# Antibody Fv variants against a GNAT family acetyltransferase

The target is an acetyltransferase (GNAT) family protein from Bacillota.

Target sequence: MKKLLDTCLAHFKLRFAEIEDVSLILSFIKELADYEKMLSEVVATEEDLRRSLFEQKTAEVIIGEYKNEPIAFALFFHNFSTFLGRPGIYLEDLYVKPEMRGKGMGKIILSYMAKLAIDRKCGRLE

Starting Fv, with heavy (HC) and light (LC) chains each numbered sequentially: VH: QVQLQESGPGLVKPSQTLSLTCSFSGFSLTNKRNNVGWIRQPSGKGLEWLAHIKSDGTTNYNPSLKSRLTISKDTSKNQVSLKITSVTAADTAVYFCARLLYLLDFFDSWGQGTLVTVSS VL: DIQMTQSTSSLSASVGDRVTITCRASQSIDGELNWYQQKPGKAVKLLIYWADRLQSGVPSRFSGSGSGTDYTLTISSLQQEDFATYFCQQSGDLPFTFGQGTKLEIK

All structures and binding outcomes here are computational predictions, and none has been measured.

## HC L104Q

The calculation favors HC L104Q over the starting design, which has no reliably predicted binding mode. Gln104, in CDR-H3, lies against target Glu99 and hydrogen-bonds to its backbone. Leucine's side chain cannot form this bond, so the amide may help anchor the loop. This mutant becomes the running best.

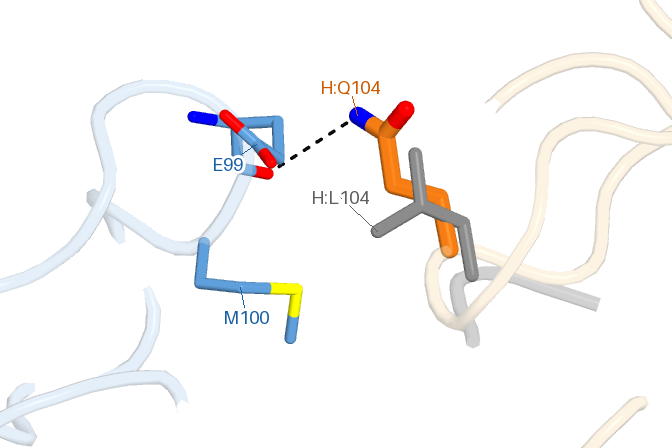
HC L104Q beside target Glu99 and Met100, with the old side chain gray, the new one orange and target residues blue. The close-ups each come from a single predicted structure, whose polar contacts are dashed; the discussion ignores those that don't recur across predictions.

## HC Y102K

HC Y102K is disfavored and is not kept. Tyr102 in CDR-H3 rests against target Glu69, whereas the lysine mutant cannot be placed with confidence. Although lysine complements the glutamate's charge, a ring appears to suit this position better than a flexible chain.

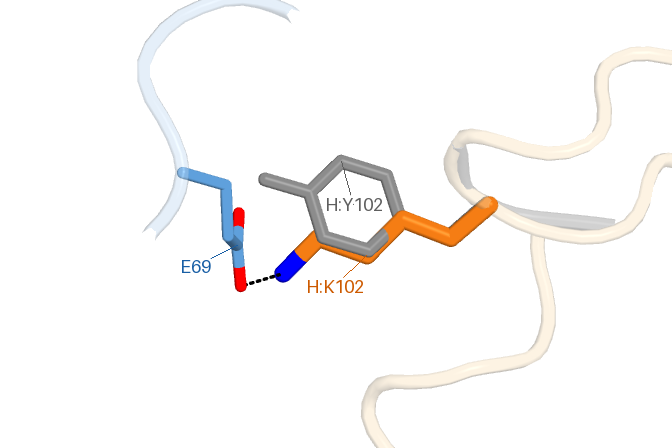
HC Y102K with target Glu69.

## HC L103I and LC S91T

Together, HC L103I and LC S91T are strongly disfavored. In the running best, HC Leu103 contacts target Glu69, and LC Ser91 in CDR-L3 grazes target Lys67. The mutant has no dependable docking arrangement. Both substitutions add branching near the backbone, which could crowd the loops, but neither can be blamed separately.

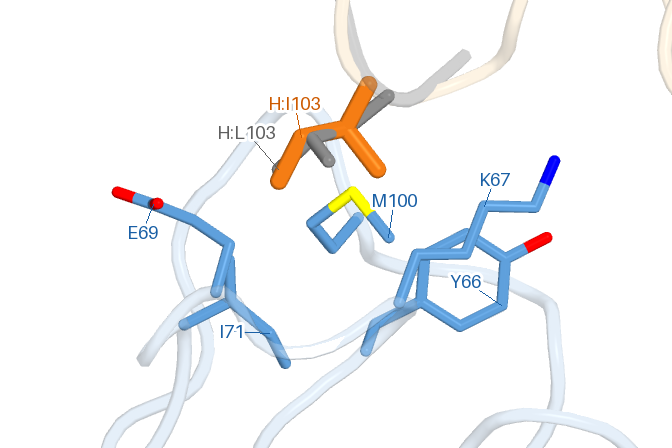
HC L103I among target Tyr66, Lys67, Glu69, Ile71 and Met100.

## HC D105S

The calculation strongly disfavors HC D105S. Asp105 in CDR-H3 forms a salt bridge with target Lys67, and with a short, neutral serine the predicted complex becomes uncertain. The charge pair is probably an important anchor, and aspartate stays.

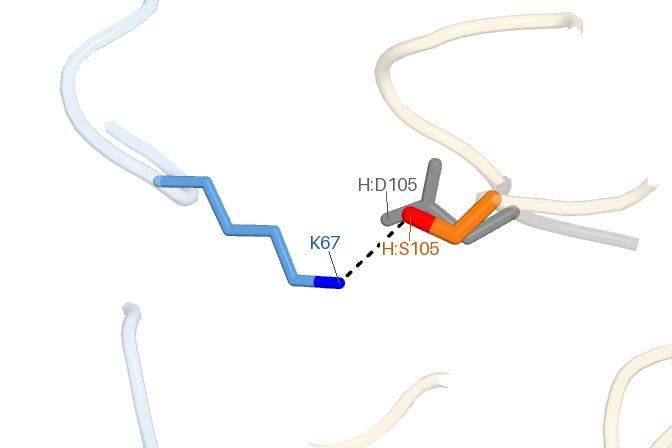
HC D105S with target Lys67.

## HC D105E and LC D30Y

Combining HC D105E with LC D30Y is also strongly disfavored. Beforehand, HC Asp105 pairs with target Lys67, while LC Asp30 in CDR-L1 touches target Ala10 and hydrogen-bonds to its backbone. No reliable complex emerges for the mutant. Glutamate preserves the charge, so its extra length, the tyrosine's bulk or both could be responsible.

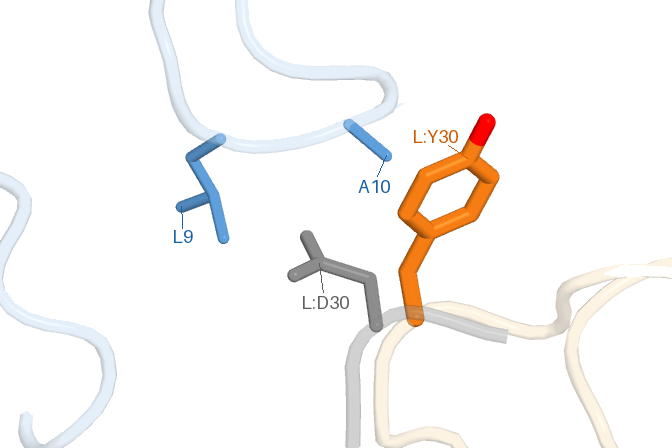
LC D30Y with target Leu9 and Ala10.

## LC D30I

LC D30I is disfavored, leaving Asp30 in place. Isoleucine still touches target Ala10 but gives up the hydrogen bond to its backbone. Nonpolar contact alone seems insufficient to replace that polar interaction.

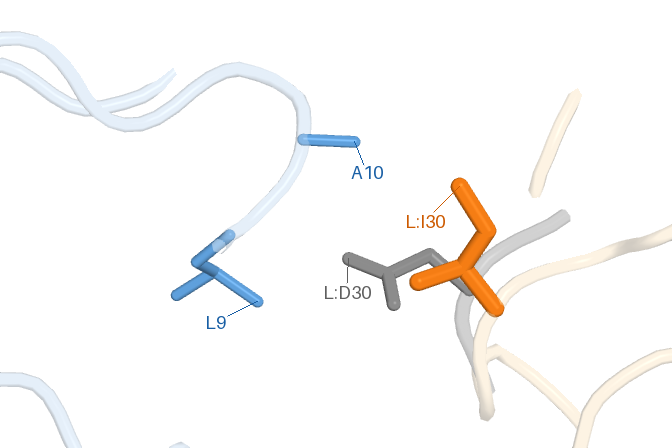
LC D30I with target Leu9 and Ala10.

## LC G92T

The calculation is essentially indifferent to LC G92T. Gly92 in CDR-L3 only brushes target His11, whereas Thr92 hydrogen-bonds to it through the binder's backbone. LC Glu32 also gains a salt bridge with target Lys103. These added contacts bring no clear advantage, and glycine is retained.

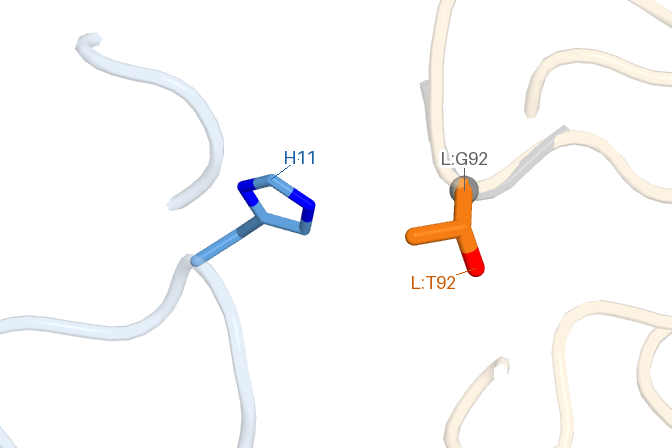
LC G92T with target His11.

## HC Y102H and HC Q104L

The mutant carrying HC Y102H and HC Q104L comes out about level with the running best. His102 keeps tyrosine's contact with target Glu69 and adds a hydrogen bond to it. Leu104 loses glutamine's interactions with target Glu99 and lies against target Met100 instead. A gain at one position may offset a loss at the other. The pair is not adopted.

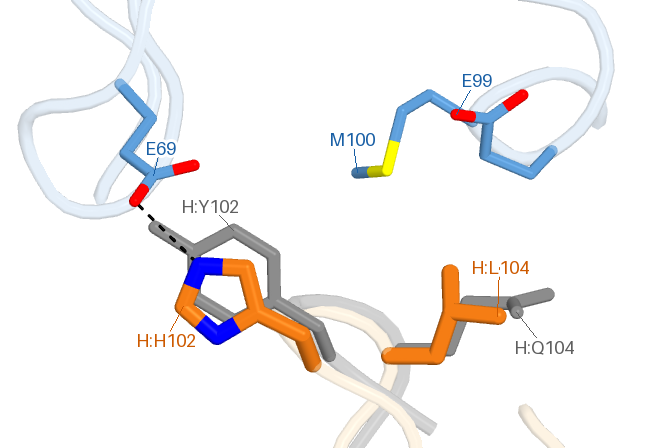
HC Y102H and Q104L with target Glu69, Glu99 and Met100.

## HC L103M

HC L103M is disfavored by a wide margin. Leu103 sits against target Glu69, but methionine leaves the Fv without a convincing placement. Since both residues are hydrophobic, leucine's particular shape probably matters.

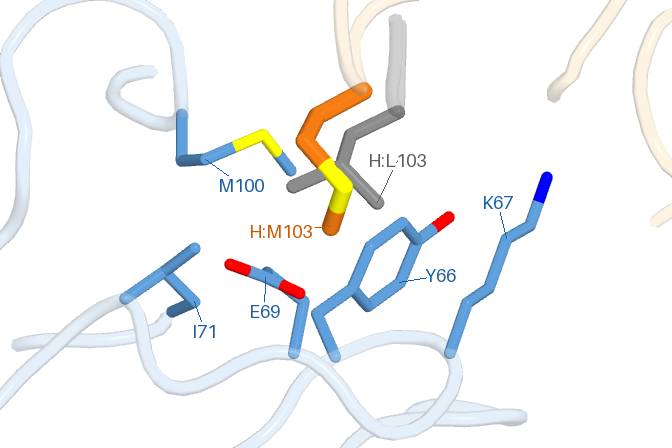
HC L103M among target Tyr66, Lys67, Glu69, Ile71 and Met100.

## HC Y102H and LC E32D

Pairing HC Y102H with LC E32D is favored, and both enter the running best. HC His102 again adds a hydrogen bond to target Glu69, this time with HC Gln104 present. In CDR-L1, Glu32 had a hydrogen bond to target Tyr66 and a salt bridge with target Lys67; the shorter Asp32 pairs with target Lys103 instead. Either change could contribute to the gain.

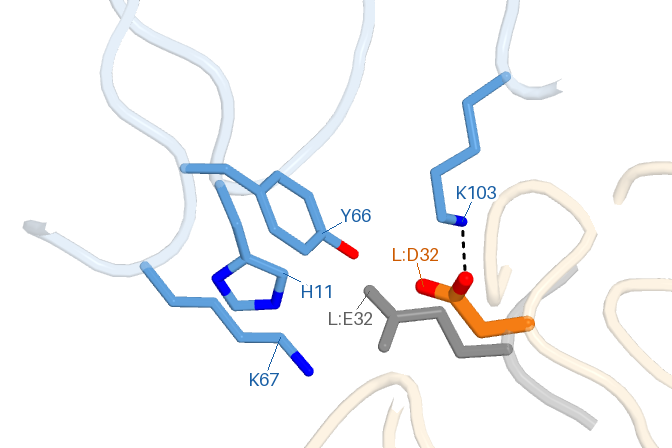
LC E32D with target His11, Tyr66, Lys67 and Lys103.

## HC L103W and LC W50D

The calculation heavily disfavors HC L103W with LC W50D. In the running best, HC Leu103 contacts target Lys67 and Glu69, and LC Trp50 in CDR-L2 covers target Met100 and Lys103. The mutant's binding mode is unresolved. Excess bulk at the first position and lost aromatic surface at the second are both plausible causes.

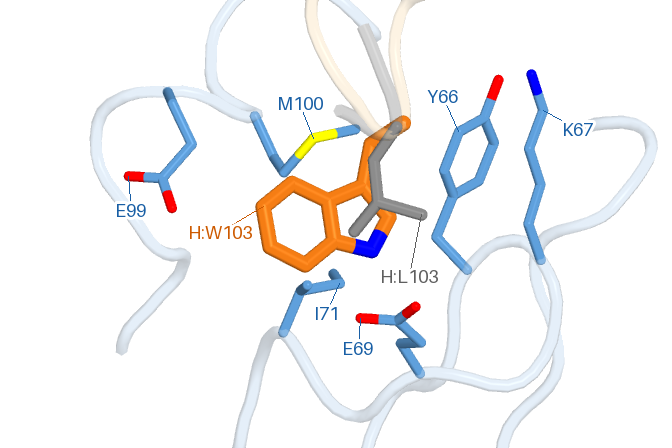
HC L103W, overlaid on the earlier design's pose, near target Lys67, Glu69 and Met100.

## LC G92F

LC G92F is favored and carried forward. By this stage, the Gly92 backbone already hydrogen-bonds to target His11. Phenylalanine preserves that bond and adds packing against target Ala10 and His11, suggesting that its ring fills otherwise unused space. Nearby, LC Asp30 gains contact with target Leu9, and the LC Ser91 backbone hydrogen-bonds to target Lys67.

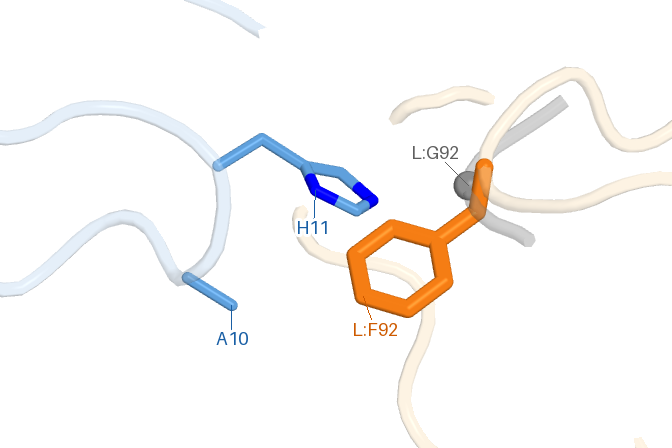
LC G92F with target Ala10 and His11.

## LC W50A

LC W50A is strongly disfavored. Trp50 spans target Met100, Gly102 and Lys103, while alanine makes no persistent contact. LC Arg53 also loses touch with target Gly102. The broad indole ring, which is retained, seems important for covering this stretch of the target.

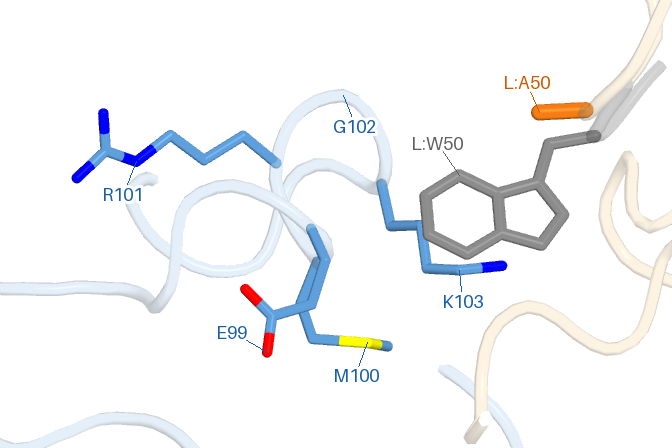
LC W50A beside target Glu99 through Lys103.

## HC K32G

HC K32G is neither favored nor disfavored, and the running best keeps lysine. Glycine at this CDR-H1 position removes a salt bridge with target Glu69, and the contact between LC Arg53 and target Gly102 also disappears. Both interactions appear dispensable, though the contacts alone do not show why.

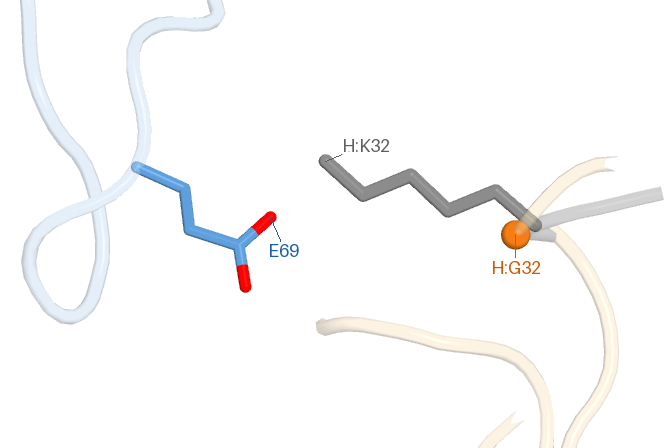
HC K32G with target Glu69.

## LC R53K and LC S91G

The calculation favors LC R53K with LC S91G, making this mutant the running best. In CDR-L2, Lys53 maintains arginine's contact with target Gly102 and adds a hydrogen bond to its backbone. Gly91 keeps serine's main-chain hydrogen bond to target Lys67, and the LC Phe92 backbone now bonds to that lysine too. Glycine may let CDR-L3 settle more closely, but the two substitutions' effects are not separated.

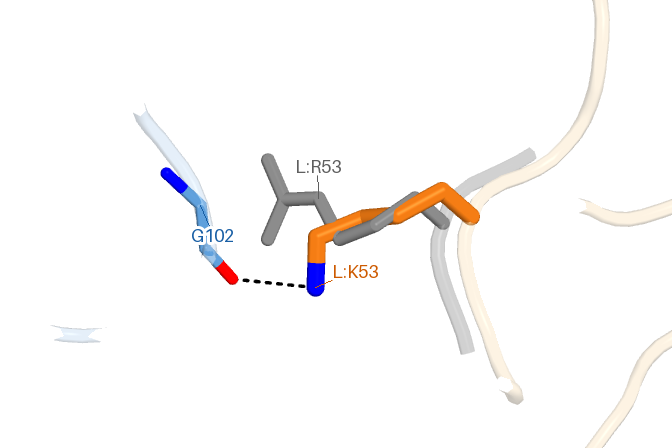
LC R53K with target Gly102.

## HC N35Y and LC D32E

HC N35Y combined with LC D32E is disfavored, and neither is kept. HC position 35, in CDR-H1, has no stable target contact as either residue. LC Glu32 keeps the hydrogen bond that Asp32 now makes to target Tyr66, but its salt bridge moves from target Lys103 to Lys67. The LC Phe92 backbone loses its bond to Lys67, while the LC Asp30 backbone gains one to Lys103. This rearrangement may be costly, although an indirect effect of HC Tyr35 is also possible.

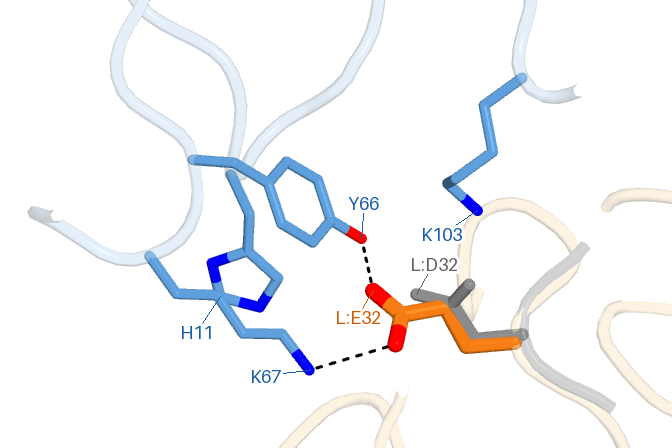
LC D32E with target His11, Tyr66, Lys67 and Lys103.

## LC F92E

The calculation disfavors LC F92E. Glutamate retains the main-chain hydrogen bonds to target His11 and Lys67 and still lies against His11, but no longer contacts target Ala10. This suggests that phenylalanine's advantage comes from its broader nonpolar packing.

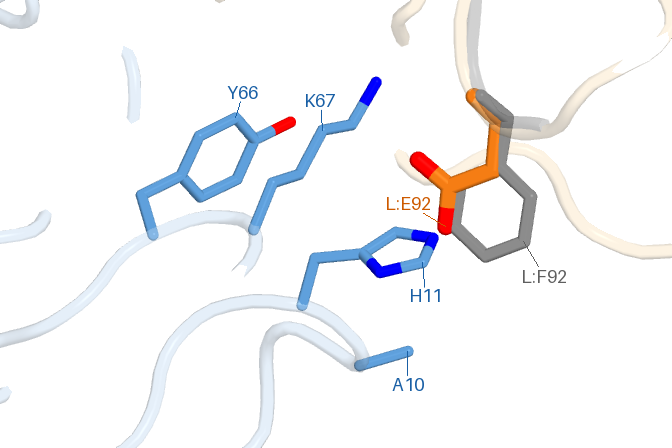
LC F92E with target Ala10, His11, Tyr66 and Lys67.

## Overall best design and target preferences

The best design carries HC Y102H and L104Q with LC E32D, R53K, S91G and G92F. It is strongly favored over the start and has a confidently predicted interface.

Its sequence: VH: QVQLQESGPGLVKPSQTLSLTCSFSGFSLTNKRNNVGWIRQPSGKGLEWLAHIKSDGTTNYNPSLKSRLTISKDTSKNQVSLKITSVTAADTAVYFCARLLHLQDFFDSWGQGTLVTVSS VL: DIQMTQSTSSLSASVGDRVTITCRASQSIDGDLNWYQQKPGKAVKLLIYWADKLQSGVPSRFSGSGSGTDYTLTISSLQQEDFATYFCQQGFDLPFTFGQGTKLEIK

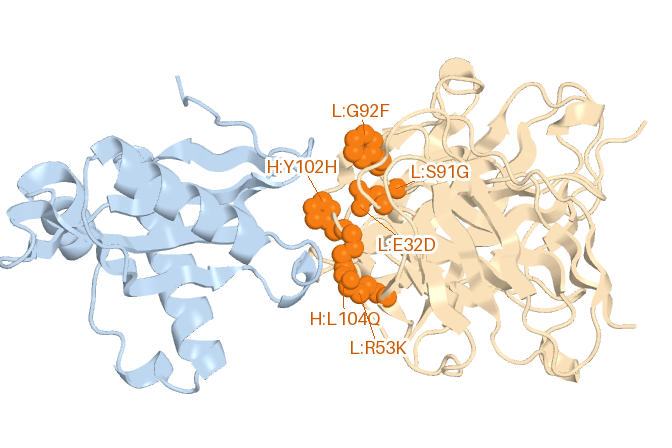
The final complex, with the target pale blue, the binder pale orange and side chains that differ from the start as orange spheres.

In HC CDR-H3, the predictions favor a hydrogen-bonding ring, His102, at target Glu69; leucine at 103 against target Glu69 and Met100; an amide, Gln104, at the backbone of target Glu99; and an acid, Asp105, paired with target Lys67.

On the LC, they favor two aromatic residues: Trp50 over target Met100, Gly102 and Lys103, and Phe92 against target Ala10 and His11. Polar LC side chains complete the modelled interface, with Asp30 bonding to the backbone of target Ala10, Asp32 to target Tyr66 and Lys103, Lys53 to the backbone of target Gly102, and the unvaried Asp93 to target His11. Support for HC His102 and LC Asp32, Lys53 and Gly91 comes only from paired substitutions.

The predictions weigh most against removing the HC Asp105 charge, truncating LC Trp50 or reshaping HC Leu103. They also disfavor lysine at HC 102, isoleucine at LC 30 and glutamate at LC 92.